The starting design is a 64-residue minibinder that lays two helices against the transcription antitermination protein NusB. All structures and binding changes here are computed predictions, not lab measurements.

Target: MLKAQLNTKSISRIAAIQTMYQYEDGENDIDIETLLLKLIDFYKNEDIKSDYELDSKSKLKPRPSYNHLKELVKFSHENLEEIDAIIETHLTKEWTLQKMPKLLTATLRVAICEIKYFPETPRKVIINEYTDIASDMLDEGEIGFVNSVLDHYSTKKI

Starting design: RMSLRDAVRFARAVFRAARRDDDDDDEDTERYLRRAVKAFYHFYFDDLDDDDFERIVAAAKRRR

Co-folded model of the target and the binder:
Amino acid sequence: MLKAQLNTKSISRIAAIQTMYQYEDGENDIDIETLLLKLIDFYKNEDIKSDYELDSKSKLKPRPSYNHLKELVKFSHENLEEIDAIIETHLTKEWTLQKMPKLLTATLRVAICEIKYFPETPRKVIINEYTDIASDMLDEGEIGFVNSVLDHYSTKKI
Amino acid sequence: RMSLRDAVRFARAVFRAARRDDDDDDEDTERYLRRAVKAFYHFYFDDLDDDDFERIVAAAKRRR
């Protein structure tokens, strides 16, 4: 039960990163809530299809925590300007947000959002989770950058 | 539109999160990976090519 609960939040974080990535990559024509609901519908439809195949096996199916996913996306989107300003304080003069790889940007946006707006989760846990996610998704230098930014931000008194 | 490279990156992360400390060759885990790839990318890759789908699945199973 504890292992399954941890997996749902990790999947929620990845799905939130995907939602923010897709929203930025798409035109401004799609409402982010509509995009999120379409992603959730695909997850739920695959869960239903999988249930038809469970008669001989009693395993929990991987899925996001839908409430956590919705909250991460909502708060990331609503506070995007402030979150981006935080990211920019960690960039050198030669870098801009527009020059950053989109996946790195989306990862930092959701991670900073969780540190700033979800105090019920300890900051060390958040840093470890997003560093682990980054190790699966990003290049070696980008993983170090994520860990450095999140560690620096989480210890800053502002 | 999401690039194939980024699709592989997302699939890898979901695969690792779904397995977390499980065996590498679990058939149920591979079935979950394939469902996750389909669920994540069905909307964005309405007609995902079979070769690209299998490429995403294979790459997601690999350690970096």

On the binder's first helix, Phe10 nestles among NusB's Ile17, Gln18, Tyr21, Leu103 and Met137, while binder Ala13 meets the target's Ile14 and Met137. The second helix and the loop after it cover target residues including Phe42, Tyr43 and Pro62.

## Variant 1: R9G

Q: Does R9G improve the binder's affinity for the target?

A: Yes, predicted affinity improves. In the first helix, Arg9 lies against NusB's Leu103 and Met137, hydrogen-bonds to the Met137 backbone and forms a salt bridge with Asp139. Glycine only grazes target Asp136 and Met137, but the binder's Asp6, Ala13 and Arg16 gain packing. Removing the long side chain may let the helix settle more snugly. R9G is carried forward.

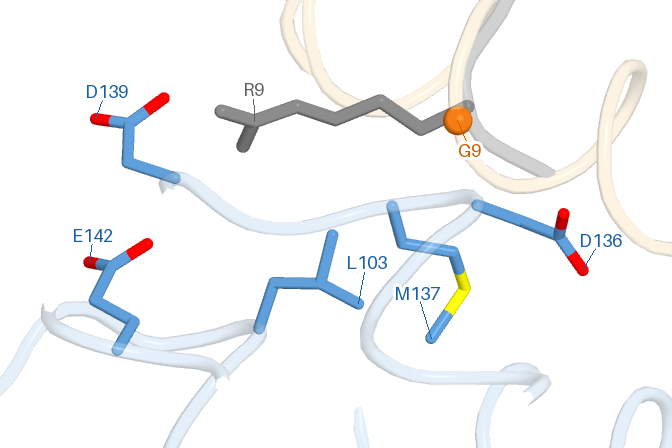
R9G, with the old side chain in gray, the new residue in orange and target residues, including Leu103, Met137 and Asp139, in blue. Only one of the repeated predictions is pictured each time, with dashes for its possible hydrogen bonds; the text goes by what most predictions agree on, which may be fewer bonds.

## Variant 2: F10L

Q: Would F10L bind any differently from the best design so far?

A: No, essentially no differently in the prediction. Leucine keeps the phenylalanine's contacts with target Gln18, Leu103 and Met137 but loses Ile17 and Tyr21. A smaller hydrophobic side chain apparently covers enough of this patch. The binder keeps Phe10.

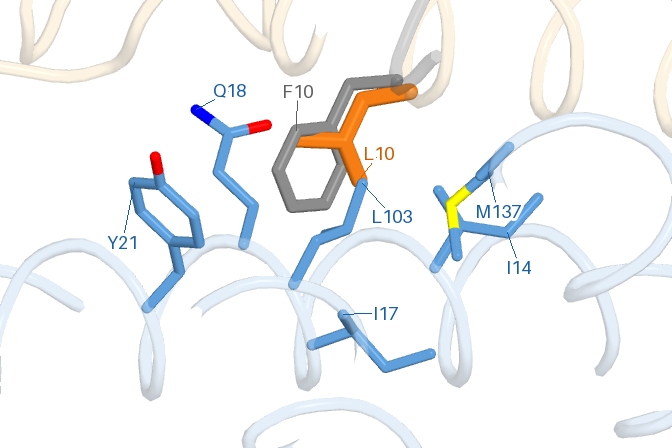
F10L among target Ile17, Gln18, Tyr21, Leu103 and Met137.

## Variant 3: F40M

Q: Is binding lower or higher after F40M?

A: Neither; computed binding is about the same. On the second helix, methionine rests against target Gln18 as phenylalanine does, and binder Met2 picks up a contact with target Gln22. The ring seems dispensable, but the mutation is not adopted here.

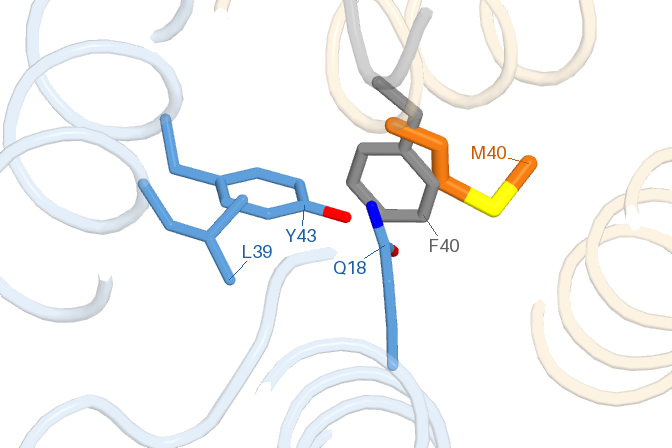
F40M beside target Gln18, Leu39 and Tyr43.

## Variant 4: Y32W

Q: Is Y32W likely to harm binding?

A: No, it is predicted to be neutral. Tyr32, on the binder's second helix, touches NusB's Tyr43, Lys61 and Pro62 and hydrogen-bonds to the proline's backbone. Tryptophan retains only the Pro62 packing and bond, which may be enough for an aromatic residue here. Tyr32 stays.

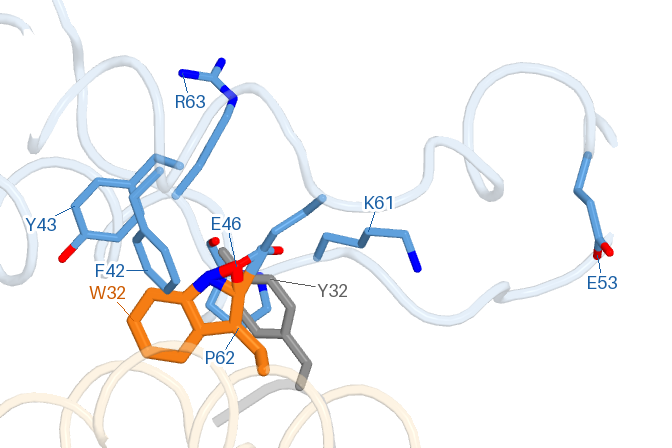
Y32W with target residues including Tyr43, Lys61 and Pro62.

## Variant 5: V14N

Q: Does affinity improve with V14N?

A: Yes, modelled affinity rises. Val14 on the first helix only brushes target Ile14, and asparagine is similarly light in its contact with target Ile14 and Tyr43. Elsewhere, the hydrogen bond to NusB's Pro62 backbone passes from binder Tyr32 to Arg35. These small changes do not clearly explain the gain. V14N joins R9G in the best design so far.

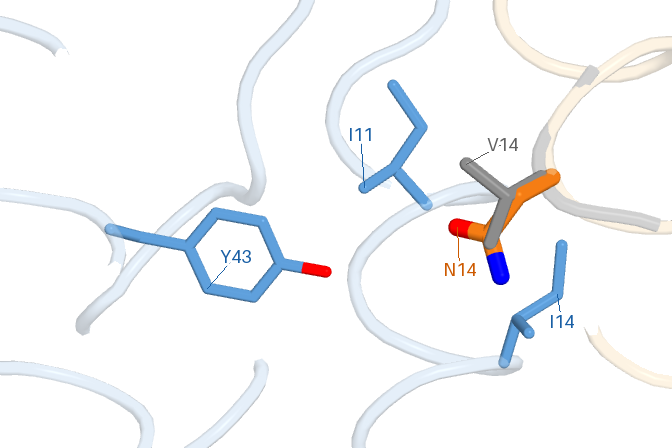
V14N near target Ile11, Ile14 and Tyr43.

## Variant 6: D21I

Q: Would D21I change how well the binder holds the target?

A: Yes, it is expected to bind more weakly. Asp21, in the loop between the binder's helices, has no lasting target contact, whereas isoleucine reaches NusB's Asn7, Leu60 and Pro62. The added packing does not account for the loss; perhaps aspartate better suits the loop's shape. Asp21 stays.

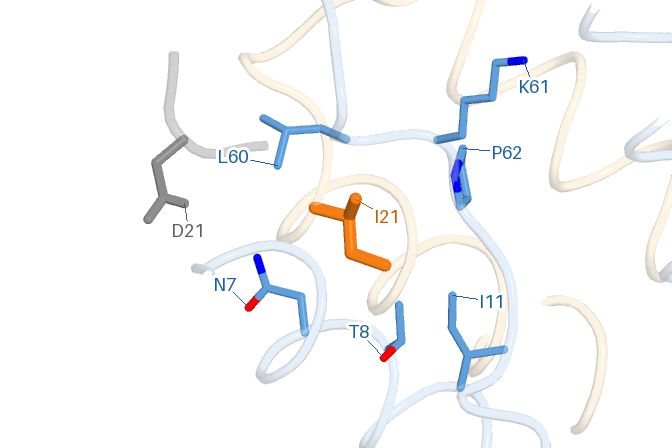
D21I near target Asn7, Leu60 and Pro62, with the old binder overlaid on the new pose.

## Variant 7: D28T

Q: Does D28T leave binding lower or higher?

A: Lower, by prediction. Asp28 on the second helix skims target Lys59, Lys61 and Pro62, while threonine finds no consistent partner. The negative charge may provide a loose attraction to those lysines even without a salt bridge. The binder keeps Asp28.

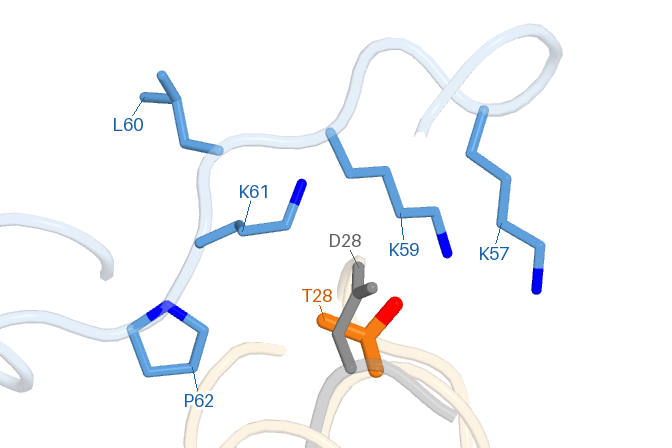
D28T beside target Lys57, Lys59, Lys61 and Pro62.

## Variant 8: R20M

Q: Is R20M likely to hurt binding?

A: Yes, it is predicted to be harmful. The binder's loop residue Arg20 sits near target Lys59, so removing its positive charge might seem helpful. Yet methionine hardly reaches target Ala4, and binder Arg35 loses its bond to NusB's Pro62 backbone. That loss may outweigh any relief from repulsion. Arg20 stays.

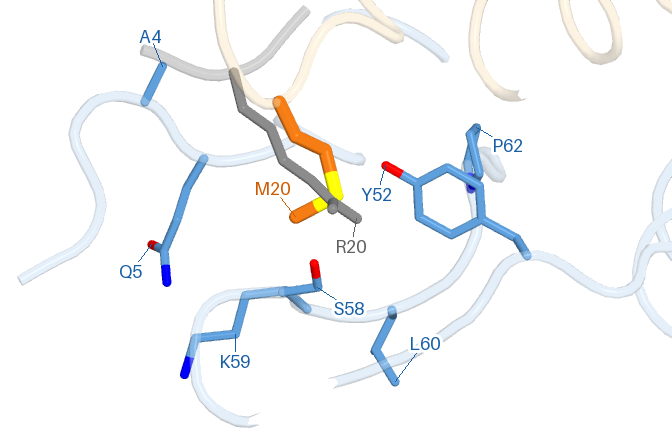
R20M with target residues including Ala4, Lys59 and Pro62.

## Variant 9: R1S

Q: Does R1S raise affinity for the target?

A: No, predicted affinity holds steady. The binder's first residue hydrogen-bonds to target Asp25 through its own backbone, and serine does the same, which probably explains why the side chain matters little. The mutation is not kept.

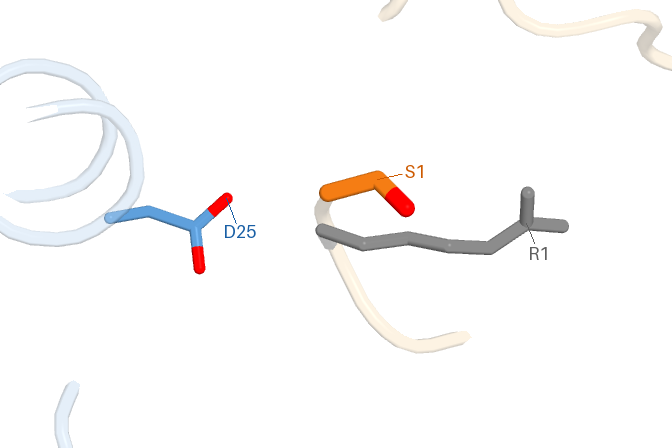
R1S next to target Asp25.

## Variant 10: R16E

Q: Would R16E make any difference to binding?

A: No, computed binding is essentially unchanged. Arg16 on the first helix both packs against target Asp136 and forms a salt bridge with it. Glutamate keeps the packing but loses the bridge. Tolerance of a reversed charge suggests that this pairing contributes little overall. Arg16 remains.

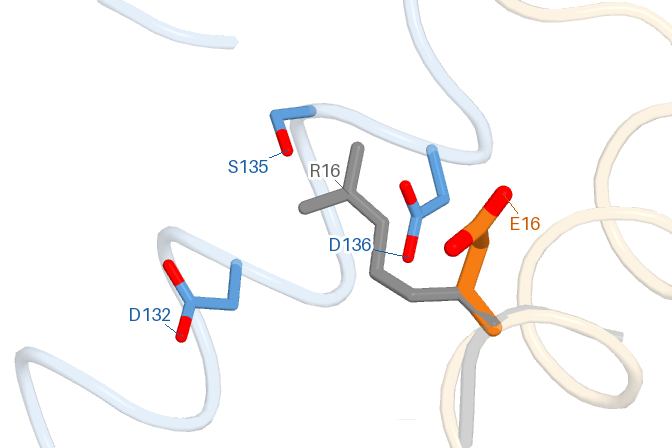
R16E alongside target Asp132, Ser135 and Asp136.

## Variant 11: A17D

Q: Is binding higher or lower with A17D?

A: Modelled binding is lower. Ala17 on the first helix lightly touches target Asn7, Ser10, Ile11 and Ile14. Aspartate hydrogen-bonds to that Asn7, but the binder shifts, and its Ala18, Tyr32 and Arg35 lose contacts with target Pro62. A larger, charged group seems to fit poorly in this partly hydrophobic spot. Ala17 stays.

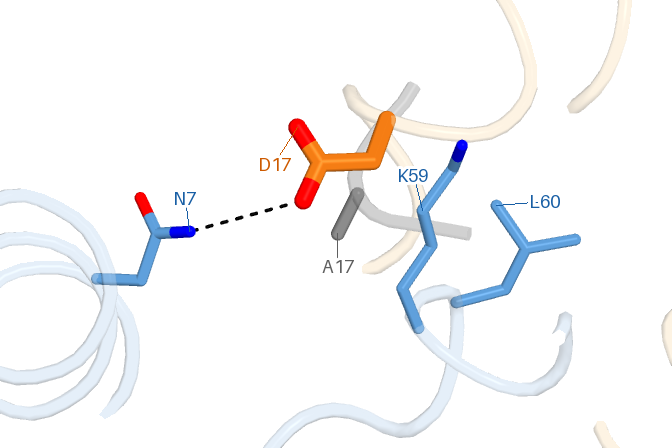
A17D near target Asn7, Lys59 and Leu60, with the old binder overlaid on the new pose.

## Variant 12: A13Q

Q: Is A13Q likely to be harmful to binding?

A: Yes, predicted binding falls sharply. Binder Ala13 tucks against NusB's Ile14, Asp136 and Met137. Glutamine keeps those neighbours and adds hydrogen bonds to target Asp136 and the Ile133 backbone, but the binder moves and its Arg35 loses the bond to target Pro62. The side chain probably needs more room than the site offers. Ala13 is retained.

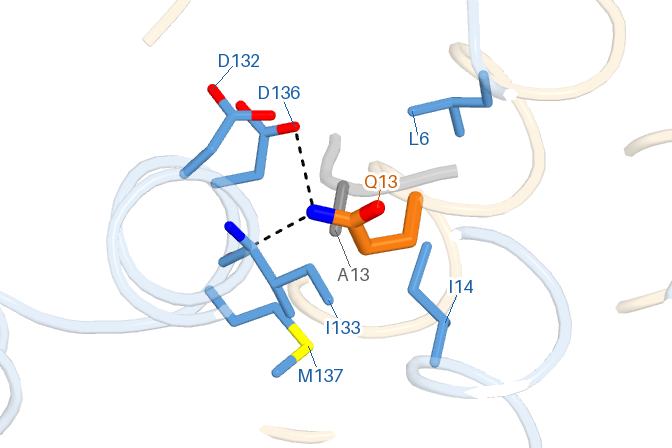
A13Q among target Ile14, Ile133, Asp136 and Met137.

## Variant 13: A13V

Q: Does A13V improve affinity?

A: No, computed affinity drops. Valine touches the same target residues as alanine, yet the pose again shifts and binder Arg35 again lets go of target Pro62. With a polar and a hydrophobic replacement both faring worse, size is the likelier problem. Alanine stays.

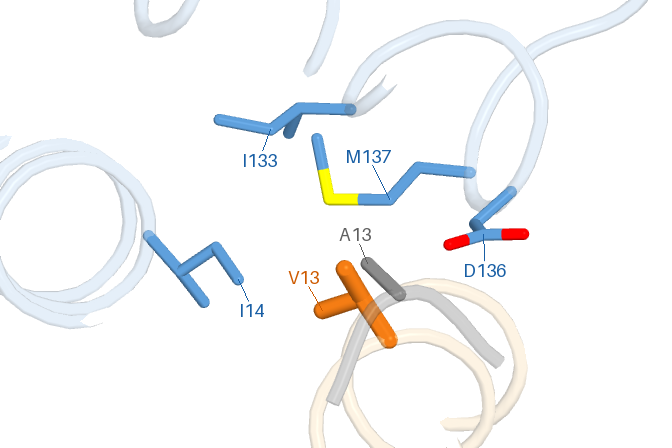
A13V with target Ile14, Ile133, Asp136 and Met137.

## Variant 14: G9T

Q: Would G9T bind differently from the best design so far?

A: Yes, far more weakly in the prediction. Threonine presses against target Met137, which glycine only grazes. Meanwhile, binder Arg5 loses its salt bridge to target Asp139, binder Asp6 leaves target Leu103, and binder Arg64 loses its bond to target Ser135. As with the original arginine, a side chain here may keep the helix from seating closely. Gly9 stays.

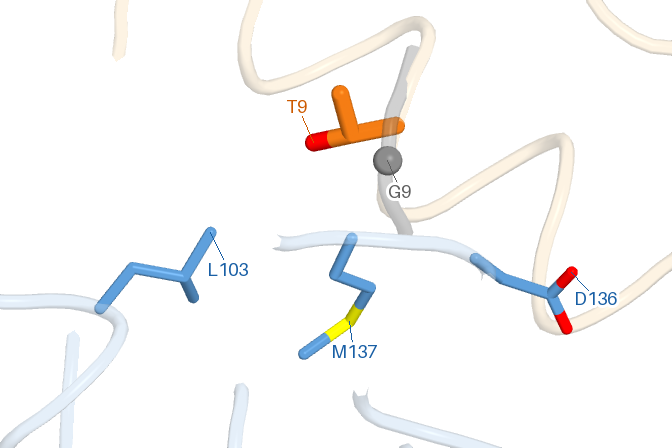
G9T beside target Leu103, Asp136 and Met137.

## Variant 15: A18E

Q: Does binding go down or up after A18E?

A: It is predicted to go down. Ala18 on the first helix rests on target Pro62. Glutamate keeps that contact and adds target Ile11, and new salt bridges appear elsewhere. Placing a charge against nonpolar side chains may cost more than those additions return. Ala18 is kept.

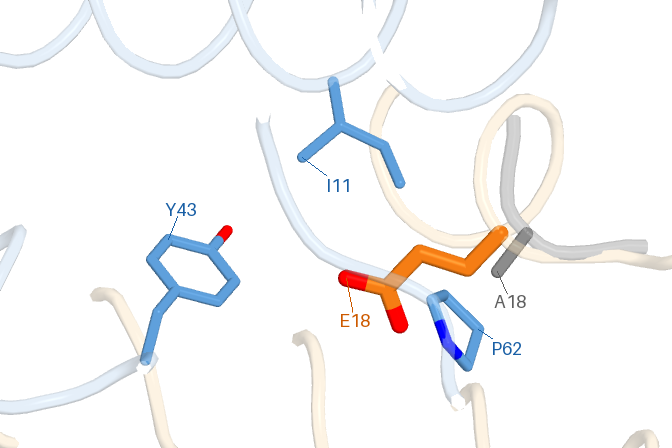
A18E near target Ile11, Tyr43 and Pro62.

## Variant 16: R64N

Q: Is R64N likely to weaken binding?

A: No, its modelled effect is neutral. At the binder's C-terminus, Arg64 hydrogen-bonds to the backbone of target Ser135 and Leu138 and pairs with target Asp139. Asparagine sustains none of this, suggesting that these contacts from a probably mobile tail add little. Arg64 remains.

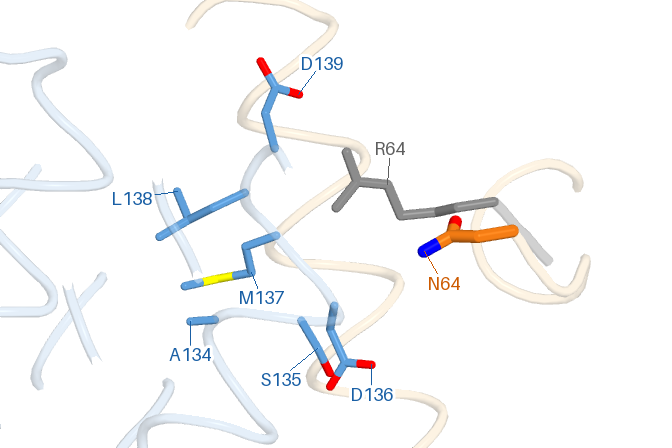
R64N with target residues including Ser135, Leu138 and Asp139.

## Variant 17: F40M

Q: Does F40M improve affinity when added to R9G+V14N?

A: Yes, predicted affinity improves. Binder Phe40 leans on target Gln18, whereas Met40 makes a backbone hydrogen bond to target Gln22, which binder Met2 also now touches. The Met2 contact appears in variant 3 as well, but the hydrogen bond does not, so the bond may contribute to the gain. The two backgrounds differ only by V14N, suggesting that the benefit depends on that mutation. F40M is carried forward.

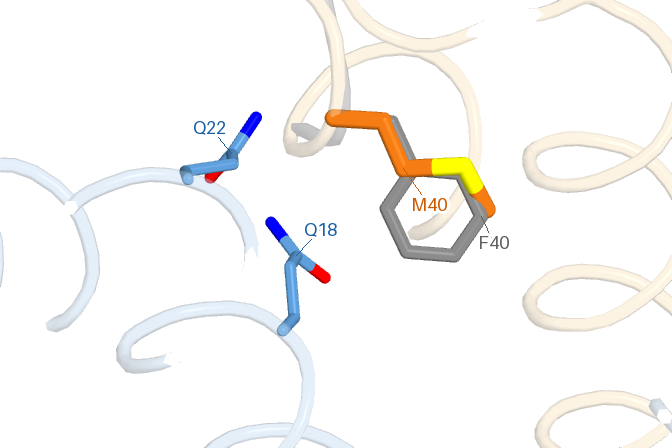
F40M beside target Gln18 and Gln22.

## What NusB wants from a binder

The best design overall is R9G+V14N+F40M. It is predicted to bind far better than the starting design, and its interface is modelled with confidence.

Final design: RMSLRDAVGFARANFRAARRDDDDDDEDTERYLRRAVKAMYHFYFDDLDDDDFERIVAAAKRRR

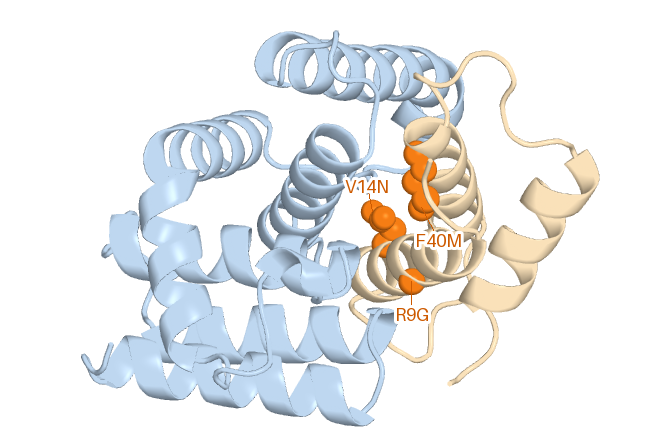
The whole final complex, with the target in pale blue, the binder in pale orange and the side chains changed by R9G+V14N+F40M as orange spheres.

The predictions favor a first helix that lies close against NusB's Ile14, Asp136 and Met137, with glycine at binder position 9 and alanine at 13. Between them, position 10 suits a hydrophobic side chain, either phenylalanine or leucine, facing target Gln18, Leu103 and Met137. Farther along the binder, asparagine is preferred to valine at 14, and alanine to the acidic residues tried at 17 and 18.

On the second helix, the favored design has an aromatic residue at 32 against target Pro62, with binder Arg35 bonding to that proline's backbone. Methionine is preferred at 40 once Asn14 is present. Binder Ala39 and Phe43 cover the surface around target Leu39 and Phe42, though no variant tests them.

Above all, the predictions argue against bulk at binder positions 9 and 13, even when it brings new contacts. They also disfavor the uncharged replacements tried for binder Arg20, Asp21 and Asp28, while the chain ends and position 16 tolerate the changes made there. For predicted binding to this target, how closely the helices sit appears to matter more than adding another hydrogen bond or salt bridge.